Target, a nuclear transport factor 2 family protein from Acetobacteraceae: MAIDLPPPIAHFIETTNTGDTANFLNCFTADAFLADWGRNYQGKAGIARWNRSDNIGVHAYLVPLEVHMITTGYSVTIKVTGKGFNGVGTMKFQLQDNQIVGLIIE

Starting antibody Fv, with heavy (HC) and light (LC) chains each numbered sequentially: VH: EVQLVESGGGLVKPGGSLKLSCAASGFDSDDHWMSWVRQTPEKRLELVAHINDEGDSTYYPDTVKGRFTISRDNAKNTLYLQMSSLKSEDTAMYYCTRDLSFLHGKSYWGQGTTLTVSS VL: DIVMTQSHKFMSTSVGDRVSITCKASQDISLSLAWYQQRPGQSPKLLIYSASNRATGVPDRFTGSGSGTDFTFTISSVQAEDLAVYYCQQFKTSYFTFGGGTKLEIK

Predicted structure:
């Protein structure tokens, strides 16, 4: 049974899992931010660097386990699988106009 | 295999200067944020410098701000720490680290290089 | 700065015992906490990240729990090789800070 995710979050996960870098970046607004455990990336250029070093470029595979609304948007519990790494963490998405304006990974 | 190898430590008098190097291998340093962390003789761990993947954003705690400069040469896969106006409290083992990331769940520390500041 | 406090500087235990080490953050860091082991003469080694995830190759006897400001690291059955100093670290911000360390001694 699929987790019911807002479309831009579902697209983020799908494009990550299929390695589709161009459509991955289109999930974000031009001025979006991404924070990965205190490391900040600004704009699509910054998010592309993160995607190469920590996401598609290292063949991450993301499995959403649960989602709930929070004050700033949505909190999604994510299991990362593949390549001998298996962990569970949280991604907090801030959305505007069907795009991601902010992503905080903790 | 990821490796971080520090060098350049030694004995320096107060007020002196020293530059540390960290040779990285097994990964492209331009994809990763990196730090210098020191361990004092009392075994406390302290971040002393932090640099982003492109080298254009840095952080220093107040205890070293204005005296220490972190830099990187991504073509050489090398991280540097330029230290000046050294004080006895800067005596420590200095570690080069690659920042912990969510999707890797791994932390990489060099073996460290020792700085002793004494008259 | 976010101050990380480990209330016990030393703890003494025996092989086979269960031991818990605590860490308190001066402000809410959610799950952004790691635990490191430093054996004598070695660099710190990551054991736990995101408060409760074991790093690759870390034995099941090492666990972490907590969120917000109060965190616990537990060894369910201490082994002789667990003689080390254990540090917590927050990574809520890029300005990482560490707890003062807890030395585990095996009697």
């Amino acid at each position: 049974m699929a987790i019911d995710l807002p479309p831009p979050i579902a697209h983020f996960i799908e494009t990550t899992n299929t390695g589709d870098t161009a459509n991955f970046l289109n999930c974000f607004t031009a001025d979006a931010f991404l924070a990965d455990w205190g490391r900040n990336y600004q704009g699509k250029a910054g998010i592309a660097r993160w995607n190469r070093s920590d996401n598609i470029g290292v063949h991450a595979y993301l499995v959403p386990l649960e989602v709930h609304m929070i004050t700033t948007g949505y909190s999604v519990t994510i299991k990362v699988t593949g390549k001998g790494f298996n962990g569970v963490g949280t991604m907090k998405f801030q959305l505007q106009d069907n795009q991601i304006v902010g992503l905080i990974i903790e | 295999e990821v490796q971080l190898v520090e060098s350049g430590g030694g004995l320096v008098k107060p007020g002196g200067s020293l530059k540390l190097s960290c040779a990285a291998s097994g990964f492209d340093s331009d994809d990763h944020w990196m730090s210098w962390v020191r361990q004092t003789p009392e075994k406390r761990l302290e971040l002393v410098a932090h640099i982003n993947d492109e080298g254009d954003s840095t952080y220093y705690p107040d205890t070293v701000k204005g005296r220490f400069t972190i830099s990187r040469d991504n073509a050489k896969n090398t991280l540097y720490l330029q230290m000046s106006s050294l004080k006895s409290e800067d005596t420590a083992m200095y570690y080069c680290t690659r920042d912990l990331s969510f999707l890797h769940g791994k932390s990489y520390w060099g073996q460290g290089t020792t700085l002793t500041v004494s008259s | 700065d976010i101050v990380m406090t480990q209330s016990h500087k030393f703890m003494s235990t025996s092989v086979g015992d269960r031991v818990s080490i605590t860490c308190k953050a001066s402000q809410d860091i959610s799950l952004s906490l790691a635990w490191y082991q430093q054996r004598p003469g070695q660099s710190p080694k990551l054991l736990i990240y995101s408060a409760s995830n074991r790093a690759t190759g870390v034995p099941d006897r090492f666990t972490g729990s907590g969120s917000g400001t109060d965190f616990t690291f537990t060894i369910s059955s201490v082994q002789a090789e667990d003689l080390a100093v254990y540090y917590c670290q927050q990574f809520k911000t890029s300005y990482f800070t560490f707890g003062g360390g807890t030395k585990l001694e095996i009697k």

All structures and outcomes here came from computational prediction rather than measurement, and real binding may differ.

## Design 1

The binder bearing HC E54T + HC L100N + LC F91L + LC F96I was predicted to stick to the target far worse than the starting design, which remained the current lead. No reliable pose emerged. Originally, HC E54 formed a salt bridge with target R49, HC L100 and LC F91 lay against target W37, and LC F96 made no steady contact. Losing charge pairing or nonpolar cover may have hurt, but the changes could not be separated.

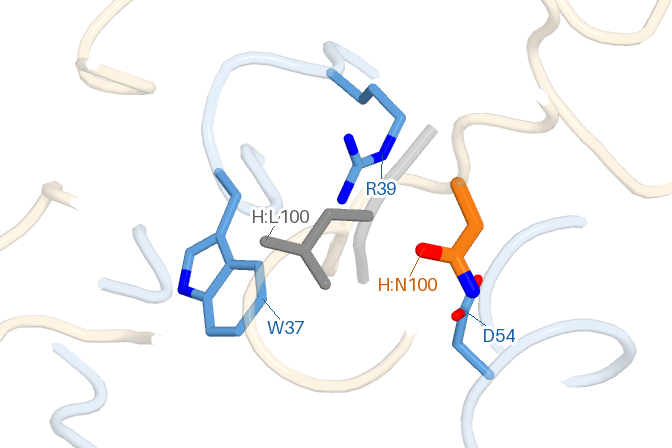
HC L100N laid onto the earlier pose near target W37, R39 and D54, with the old side chain gray, the new one orange and target residues blue. Throughout, dashed lines are the polar contacts of just the one model drawn; the description keeps to bonds found in a majority of the models.

## Design 2

Against the current lead, the HC D53E + HC D99F variant roughly tied on predicted affinity and was not kept. In CDR-H2, the longer HC E53 traded a salt bridge with target R49 for a hydrogen bond and packing with Y41, while approaching the like-charged D54. HC F99, like the aspartate, only grazed target R39. The HC D31 salt bridge to target R52 and some packing also disappeared, so the contacts did not fully explain the tie.

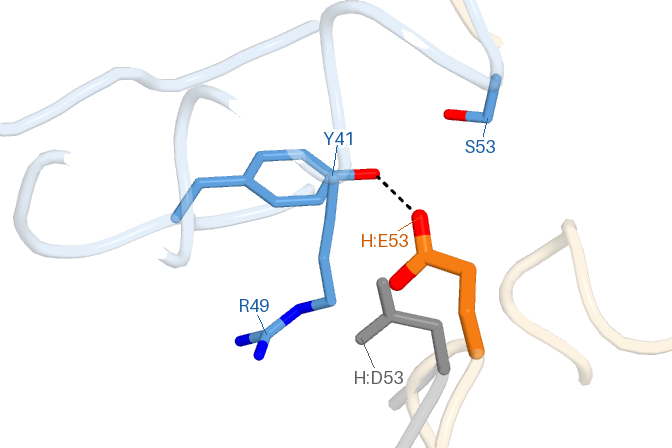
HC D53E with target Y41, R49 and S53.

## Design 3

Carrying HC L103F + LC F91L, the binder outperformed the current lead in modelled binding and replaced it. In CDR-H3, HC F103 kept the leucine's contacts with target W50, D54 and V80, gave up N55 and reached L62 and M91, a largely nonpolar pocket suited to a hydrophobic side chain. In CDR-L3, LC L91 still met target W37 and gained a backbone hydrogen bond with G38, against which LC S94 now rested. Either change could have supplied the gain.

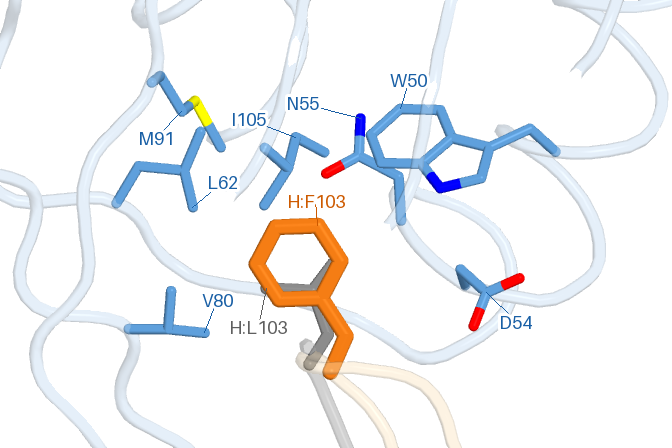
HC L103F among target W50, D54, N55, L62, V80, M91 and I105.

## Design 4

With HC D30N + HC F103D, the binder was expected to bind far less strongly than the current lead, and its placement became uncertain. HC D30 had only brushed target R52, making HC D103 the likelier cause: it would put a negative charge in the nonpolar pocket, beside the target's own D54.

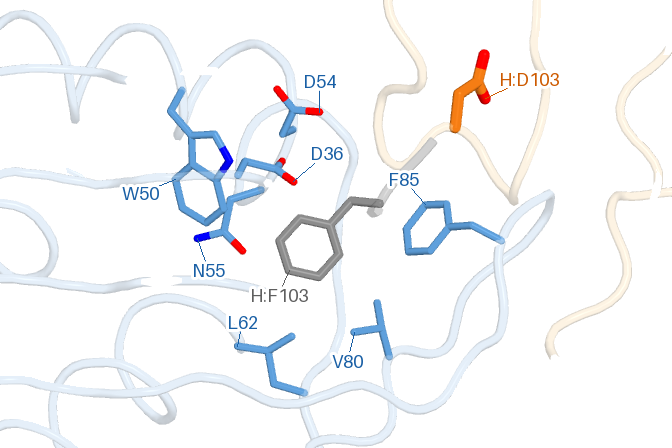
HC F103D laid onto the earlier pose near target W50, D54, L62 and V80.

## Design 5

The set HC L100S + HC F103H + LC S30A + LC S32T ranked far below the current lead in predicted binding. No dependable pose was found. The changes shortened a side chain covering target W37, made the pocket residue more polar and removed the LC S30 hydroxyl that bonded to target E106. LC S32 had been peripheral, but any of the other losses might have mattered.

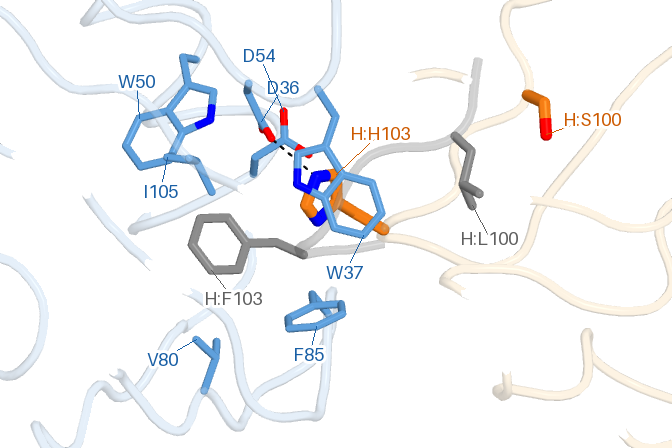
HC F103H and HC L100S near target W37, W50, D54 and V80.

## Design 6

The binder bearing HC D31Y + HC E54L + HC S101G + HC G105P was predicted to hold the target far better and became the current lead. HC P105 packed against target F85, which the glycine had hardly reached. HC Y31 gave up the salt bridge to target R52, HC L54 kept only the packing on R49, and HC G101 lost the serine's hydrogen bonds to R39 and D54.

Those polar contacts were therefore dispensable in this combination. Glycine's backbone freedom and proline's rigid, nonpolar ring may have helped seat CDR-H3, though no change was tested alone.

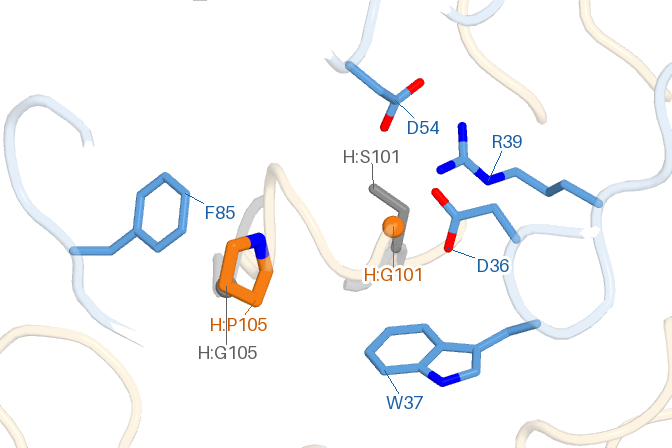
HC S101G and HC G105P with target D36, W37, R39, D54 and F85.

## Design 7

Against the current lead, the HC P105R + LC S50D variant lost heavily on predicted affinity. HC R105 lay against target W37 instead of F85, and LC D50 also met W37, which the serine had only skimmed. Nearby contacts shifted, with HC F102 losing target V88 and HC F103 losing M91. Charged groups probably suited this aromatic surface poorly, and losing the proline may have loosened the loop.

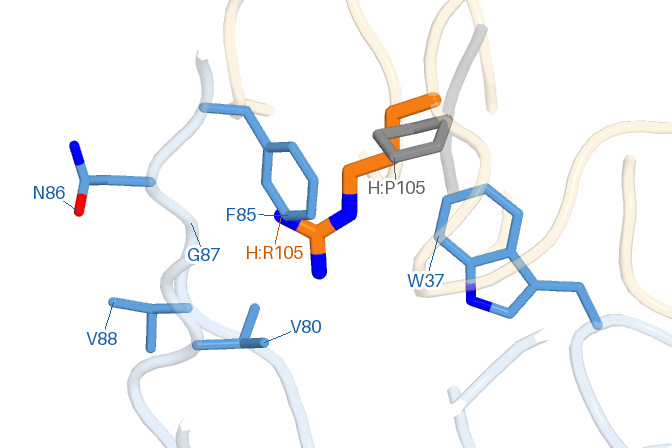
HC P105R near target W37, F85 and V88.

## Design 8

Carrying HC L100Q + HC G101Y + LC S30Y + LC N53D, the binder fell far short of the current lead in modelled binding and had no trustworthy pose. HC L100 had covered target W37, LC S30 had bonded to E106, and LC N53 had bonded to the V88 backbone. Tyrosine also added bulk where HC G101 sat near target D36, W37, R39 and D54. No single cause could be assigned.

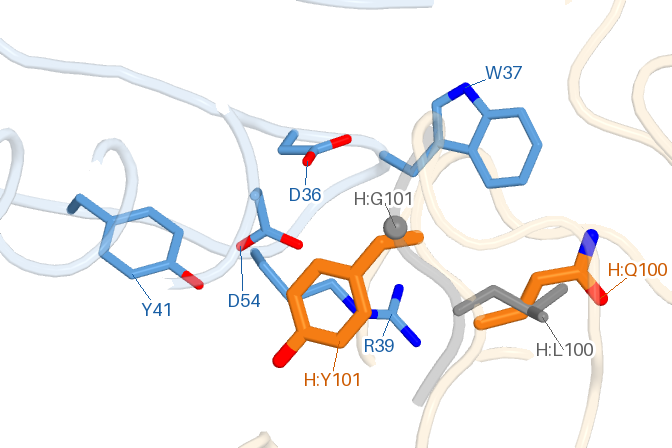
HC G101Y and HC L100Q near target D36, W37, R39, Y41 and D54.

## Design 9

With HC L100N + LC Y49K, the binder was expected to bind far more weakly than the current lead. HC N100 made no lasting contact, losing the leucine's packing on target W37 and backbone hydrogen bond to R39. In the framework, LC K49 touched target F85 but lost the tyrosine's hold on W37 and the N86 backbone. The HC P105 and LC S30 contacts also went. Both changes uncovered target W37, suggesting that its indole needed nonpolar neighbors.

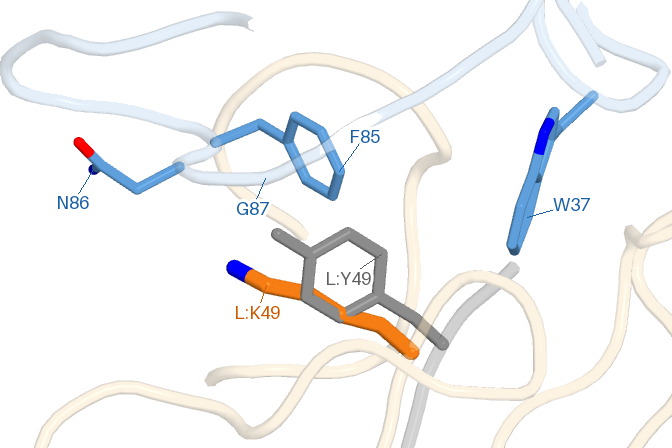
LC Y49K with target W37, F85, N86 and G87.

## Design 10

The set HC L54F + LC S30G + LC Y49L + LC S94T ranked below the current lead in predicted binding. HC F54 still packed on target R49, and LC T94 made hydrogen bonds to N40 and the G38 backbone. LC L49 kept target W37 covered and reached F85, but lost the bond to the N86 backbone, while LC G30 lost the bond to E106. Those losses may have outweighed the gains.

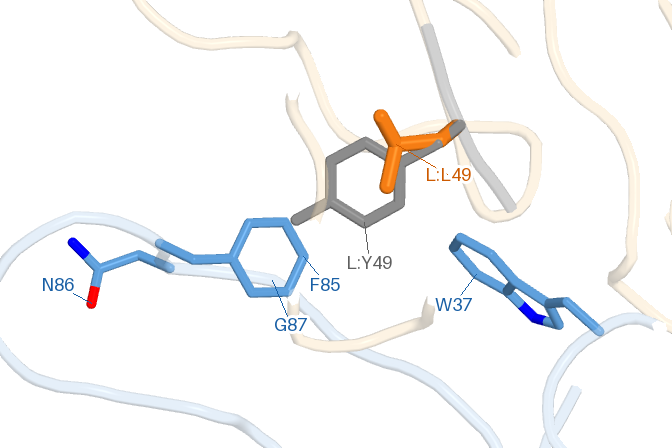
LC Y49L with target W37, F85, N86 and G87.

## Design 11

The binder bearing HC W33E + LC S50Y was predicted to stick far worse than the current lead, with no convincing pose. In CDR-H1, HC W33 had spanned target R39, N40 and Y41 and hydrogen-bonded to Y41, a broad contact that glutamate was unlikely to reproduce. Tyrosine at LC 50 may also have crowded target W37, V88 and E106.

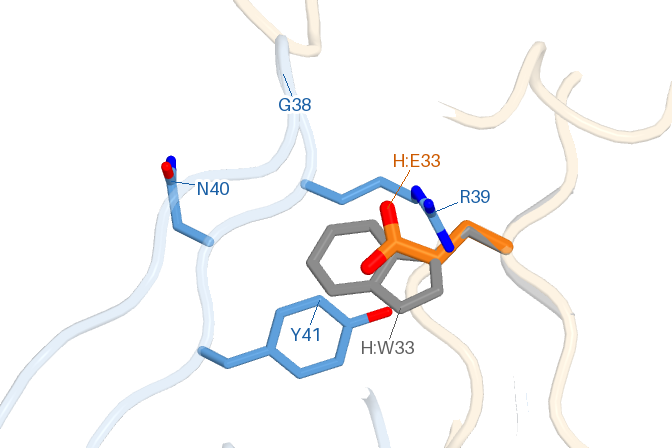
HC W33E laid onto the earlier pose beside target G38, R39, N40 and Y41.

## Design 12

Against the current lead, the HC F102L + LC S32G variant lost by a wide margin on computed affinity. HC F102 had nestled among target W37, V80, V88, G89 and I105, with a backbone hydrogen bond to D36. The leucine touched only target F85, and neighboring HC F103 lost N55, A60 and L62. LC 32 stayed marginal, and a new salt bridge from LC K92 to target E106 did not compensate. The phenyl ring probably helped position the whole loop tip.

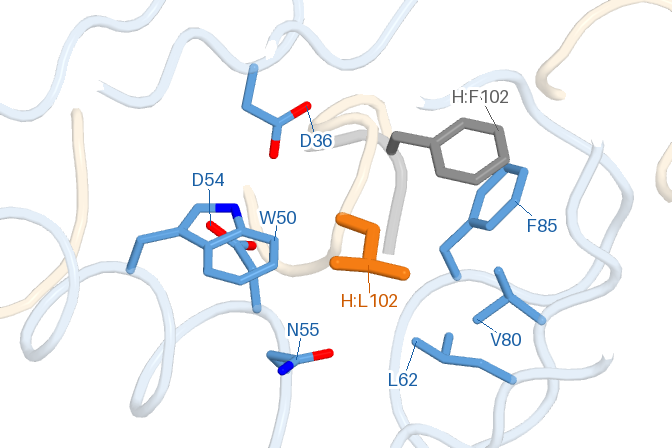
HC F102L near target D36, W50, L62, V80 and F85.

## Design 13

Carrying HC F103Q + LC S50L, the binder greatly underperformed the current lead in modelled binding. HC Q103 hydrogen-bonded to target N55 and the D54 backbone but lost the ring's packing on A60, L62, M91 and I105. LC L50 pressed against target W37 and E106, and the LC S30 bond to E106 vanished. New polar bonds apparently could not replace hydrophobic filling, although the LC change may have contributed.

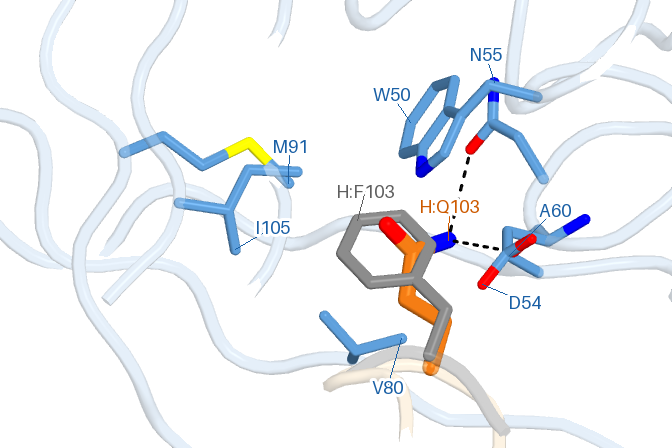
HC F103Q among target W50, D54, N55, A60, V80, M91 and I105.

## Design 14

With HC F102M + LC S30V, the binder was expected to bind much less tightly than the current lead. HC M102 kept target G89 and I105 and added F85, but lost W37, V80, V88 and the bond to D36. HC F103 again slipped from target N55, A60 and L62, and LC V30 touched E106 without a hydrogen bond. As with leucine, hydrophobicity alone seemed insufficient at HC 102.

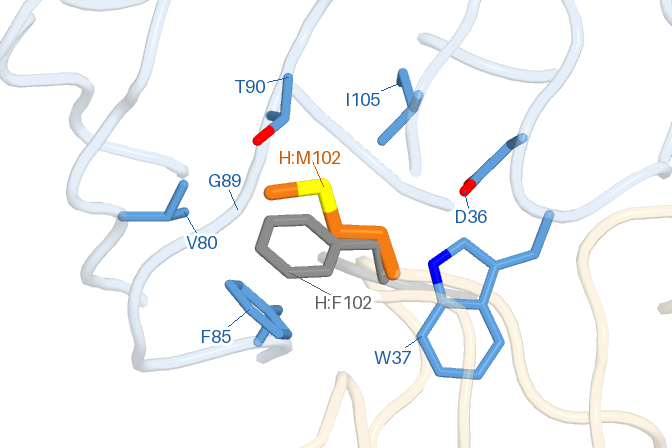
HC F102M near target W37, V80, F85, G89 and I105.

## Design 15

The set HC L54Y + HC G101S + HC F103L + LC L91A ranked below the current lead in predicted binding. HC Y54 still met target R49, LC A91 still met W37, and HC S101 regained a hydrogen bond to D54. HC L103 stayed in the pocket but no longer reached target A60, L62 or I105. With most contacts preserved, the cause remained unclear.

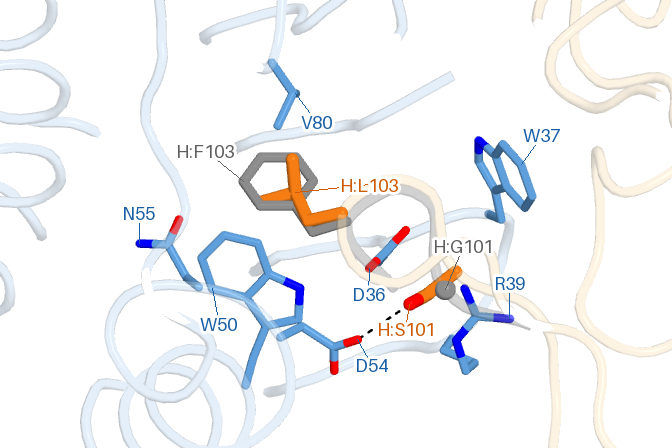
HC F103L and HC G101S near target R39, W50, D54, N55 and V80.

## Design 16

The binder bearing HC F103L + HC H104N was predicted to stick better and became the current lead. HC L103 made the same contacts as in design 15, so its shorter reach was tolerable. Whereas the histidine had merely grazed target D54, HC N104 packed against it and hydrogen-bonded to the S53 backbone. HC D99 also settled against target R39. The compact amide plausibly fitted this polar rim better, though it was not tested alone.

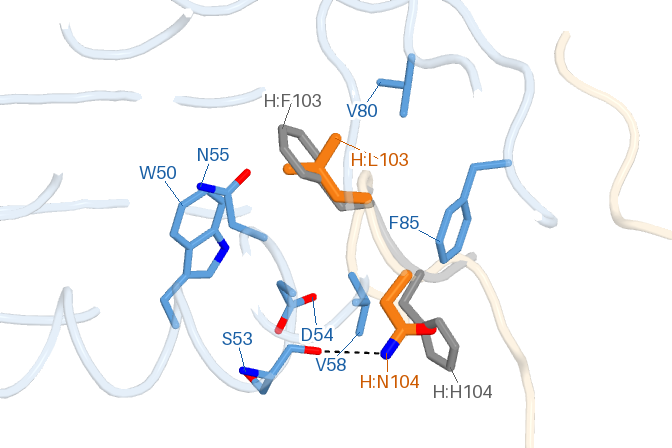
HC F103L and HC H104N near target W50, S53, D54, N55 and V80.

## Design 17

Against the current lead, the HC F102W + LC L31I variant lost on predicted affinity. HC W102 kept most of the phenylalanine's contacts, gave up target V88, reached I78 and M91, and bonded to the E106 backbone. LC I31 moved into contact with target E106. However, HC L103 lost target M91, HC D99 lost R39, and LC L91 lost its bond to G38. The larger ring may have gained its contacts by displacing its neighbors.

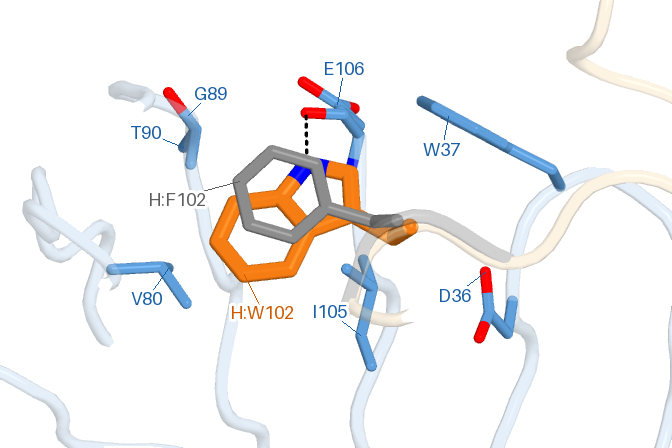
HC F102W among target D36, W37, V80, G89, I105 and E106.

## Design 18

Carrying HC G101F + LC T56Y, the binder underperformed the current lead in modelled binding. HC F101 packed against target D36, R39, Y41, W50 and D54, far beyond the glycine's light touch, and HC D99 gained a salt bridge to R39. Yet HC W33, HC D53 and HC L103 each lost some packing, and LC Y56 forfeited the threonine's hydrogen bond to the target G84 backbone. That loss, or crowding by the new ring, could explain the decline.

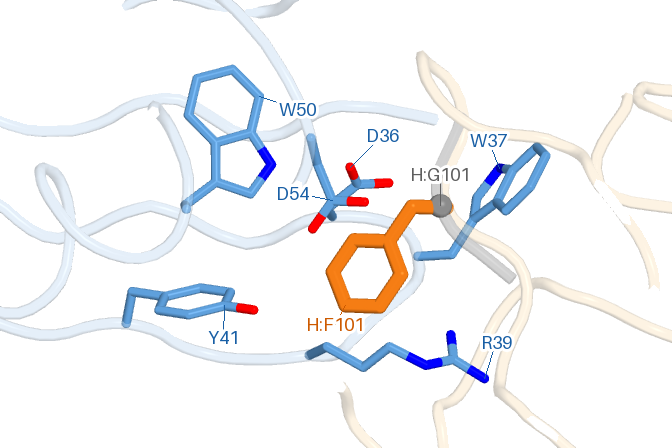
HC G101F among target D36, W37, R39, Y41, W50 and D54.

## What the predictions favored

Design 16 was the best overall, with a confidently modelled interface and far better predicted binding than the start. It carried HC D31Y + HC E54L + HC S101G + HC H104N + HC G105P + LC F91L, with HC 103 back at its original leucine.

Final sequence: VH: EVQLVESGGGLVKPGGSLKLSCAASGFDSDYHWMSWVRQTPEKRLELVAHINDLGDSTYYPDTVKGRFTISRDNAKNTLYLQMSSLKSEDTAMYYCTRDLGFLNPKSYWGQGTTLTVSS VL: DIVMTQSHKFMSTSVGDRVSITCKASQDISLSLAWYQQRPGQSPKLLIYSASNRATGVPDRFTGSGSGTDFTFTISSVQAEDLAVYYCQQLKTSYFTFGGGTKLEIK

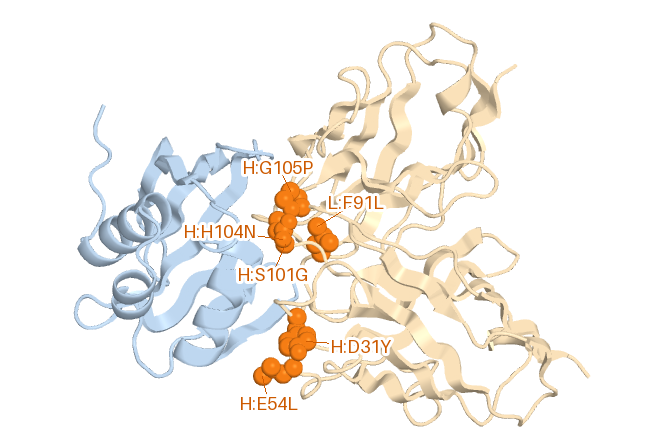
The final complex, with the target pale blue, the binder pale orange and side chains that differ from the start as orange spheres.

The predictions favored a hydrophobic CDR-H3 tip. HC 102 did best as phenylalanine, lodged among target W37, V80, V88, G89 and I105. HC 103 accepted leucine or phenylalanine against target W50, V80 and M91. Around them, the best design had glycine at HC 101, asparagine at HC 104 for the target's S53 and D54, and proline at HC 105 against F85.

Target W37 was best covered by nonpolar or aromatic side chains, here HC L100, LC Y49 and LC L91, while HC W33 spanned target R39 to Y41. Small polar residues suited the edges: LC S30 bonded to target E106, and LC N53, LC T56 and LC S94 to the target backbone. HC D30 and HC D53 paired with target R52 and R49, although some salt bridges had proved expendable.

Since changes always came in groups, these preferences remained inferences. The predictions argued against polar or charged residues at HC 100 and HC 103, added charge beside target W37, replacement of HC W33 or HC F102, and bulk at HC 101. Extra contacts at one position often did not pay when neighboring residues lost theirs.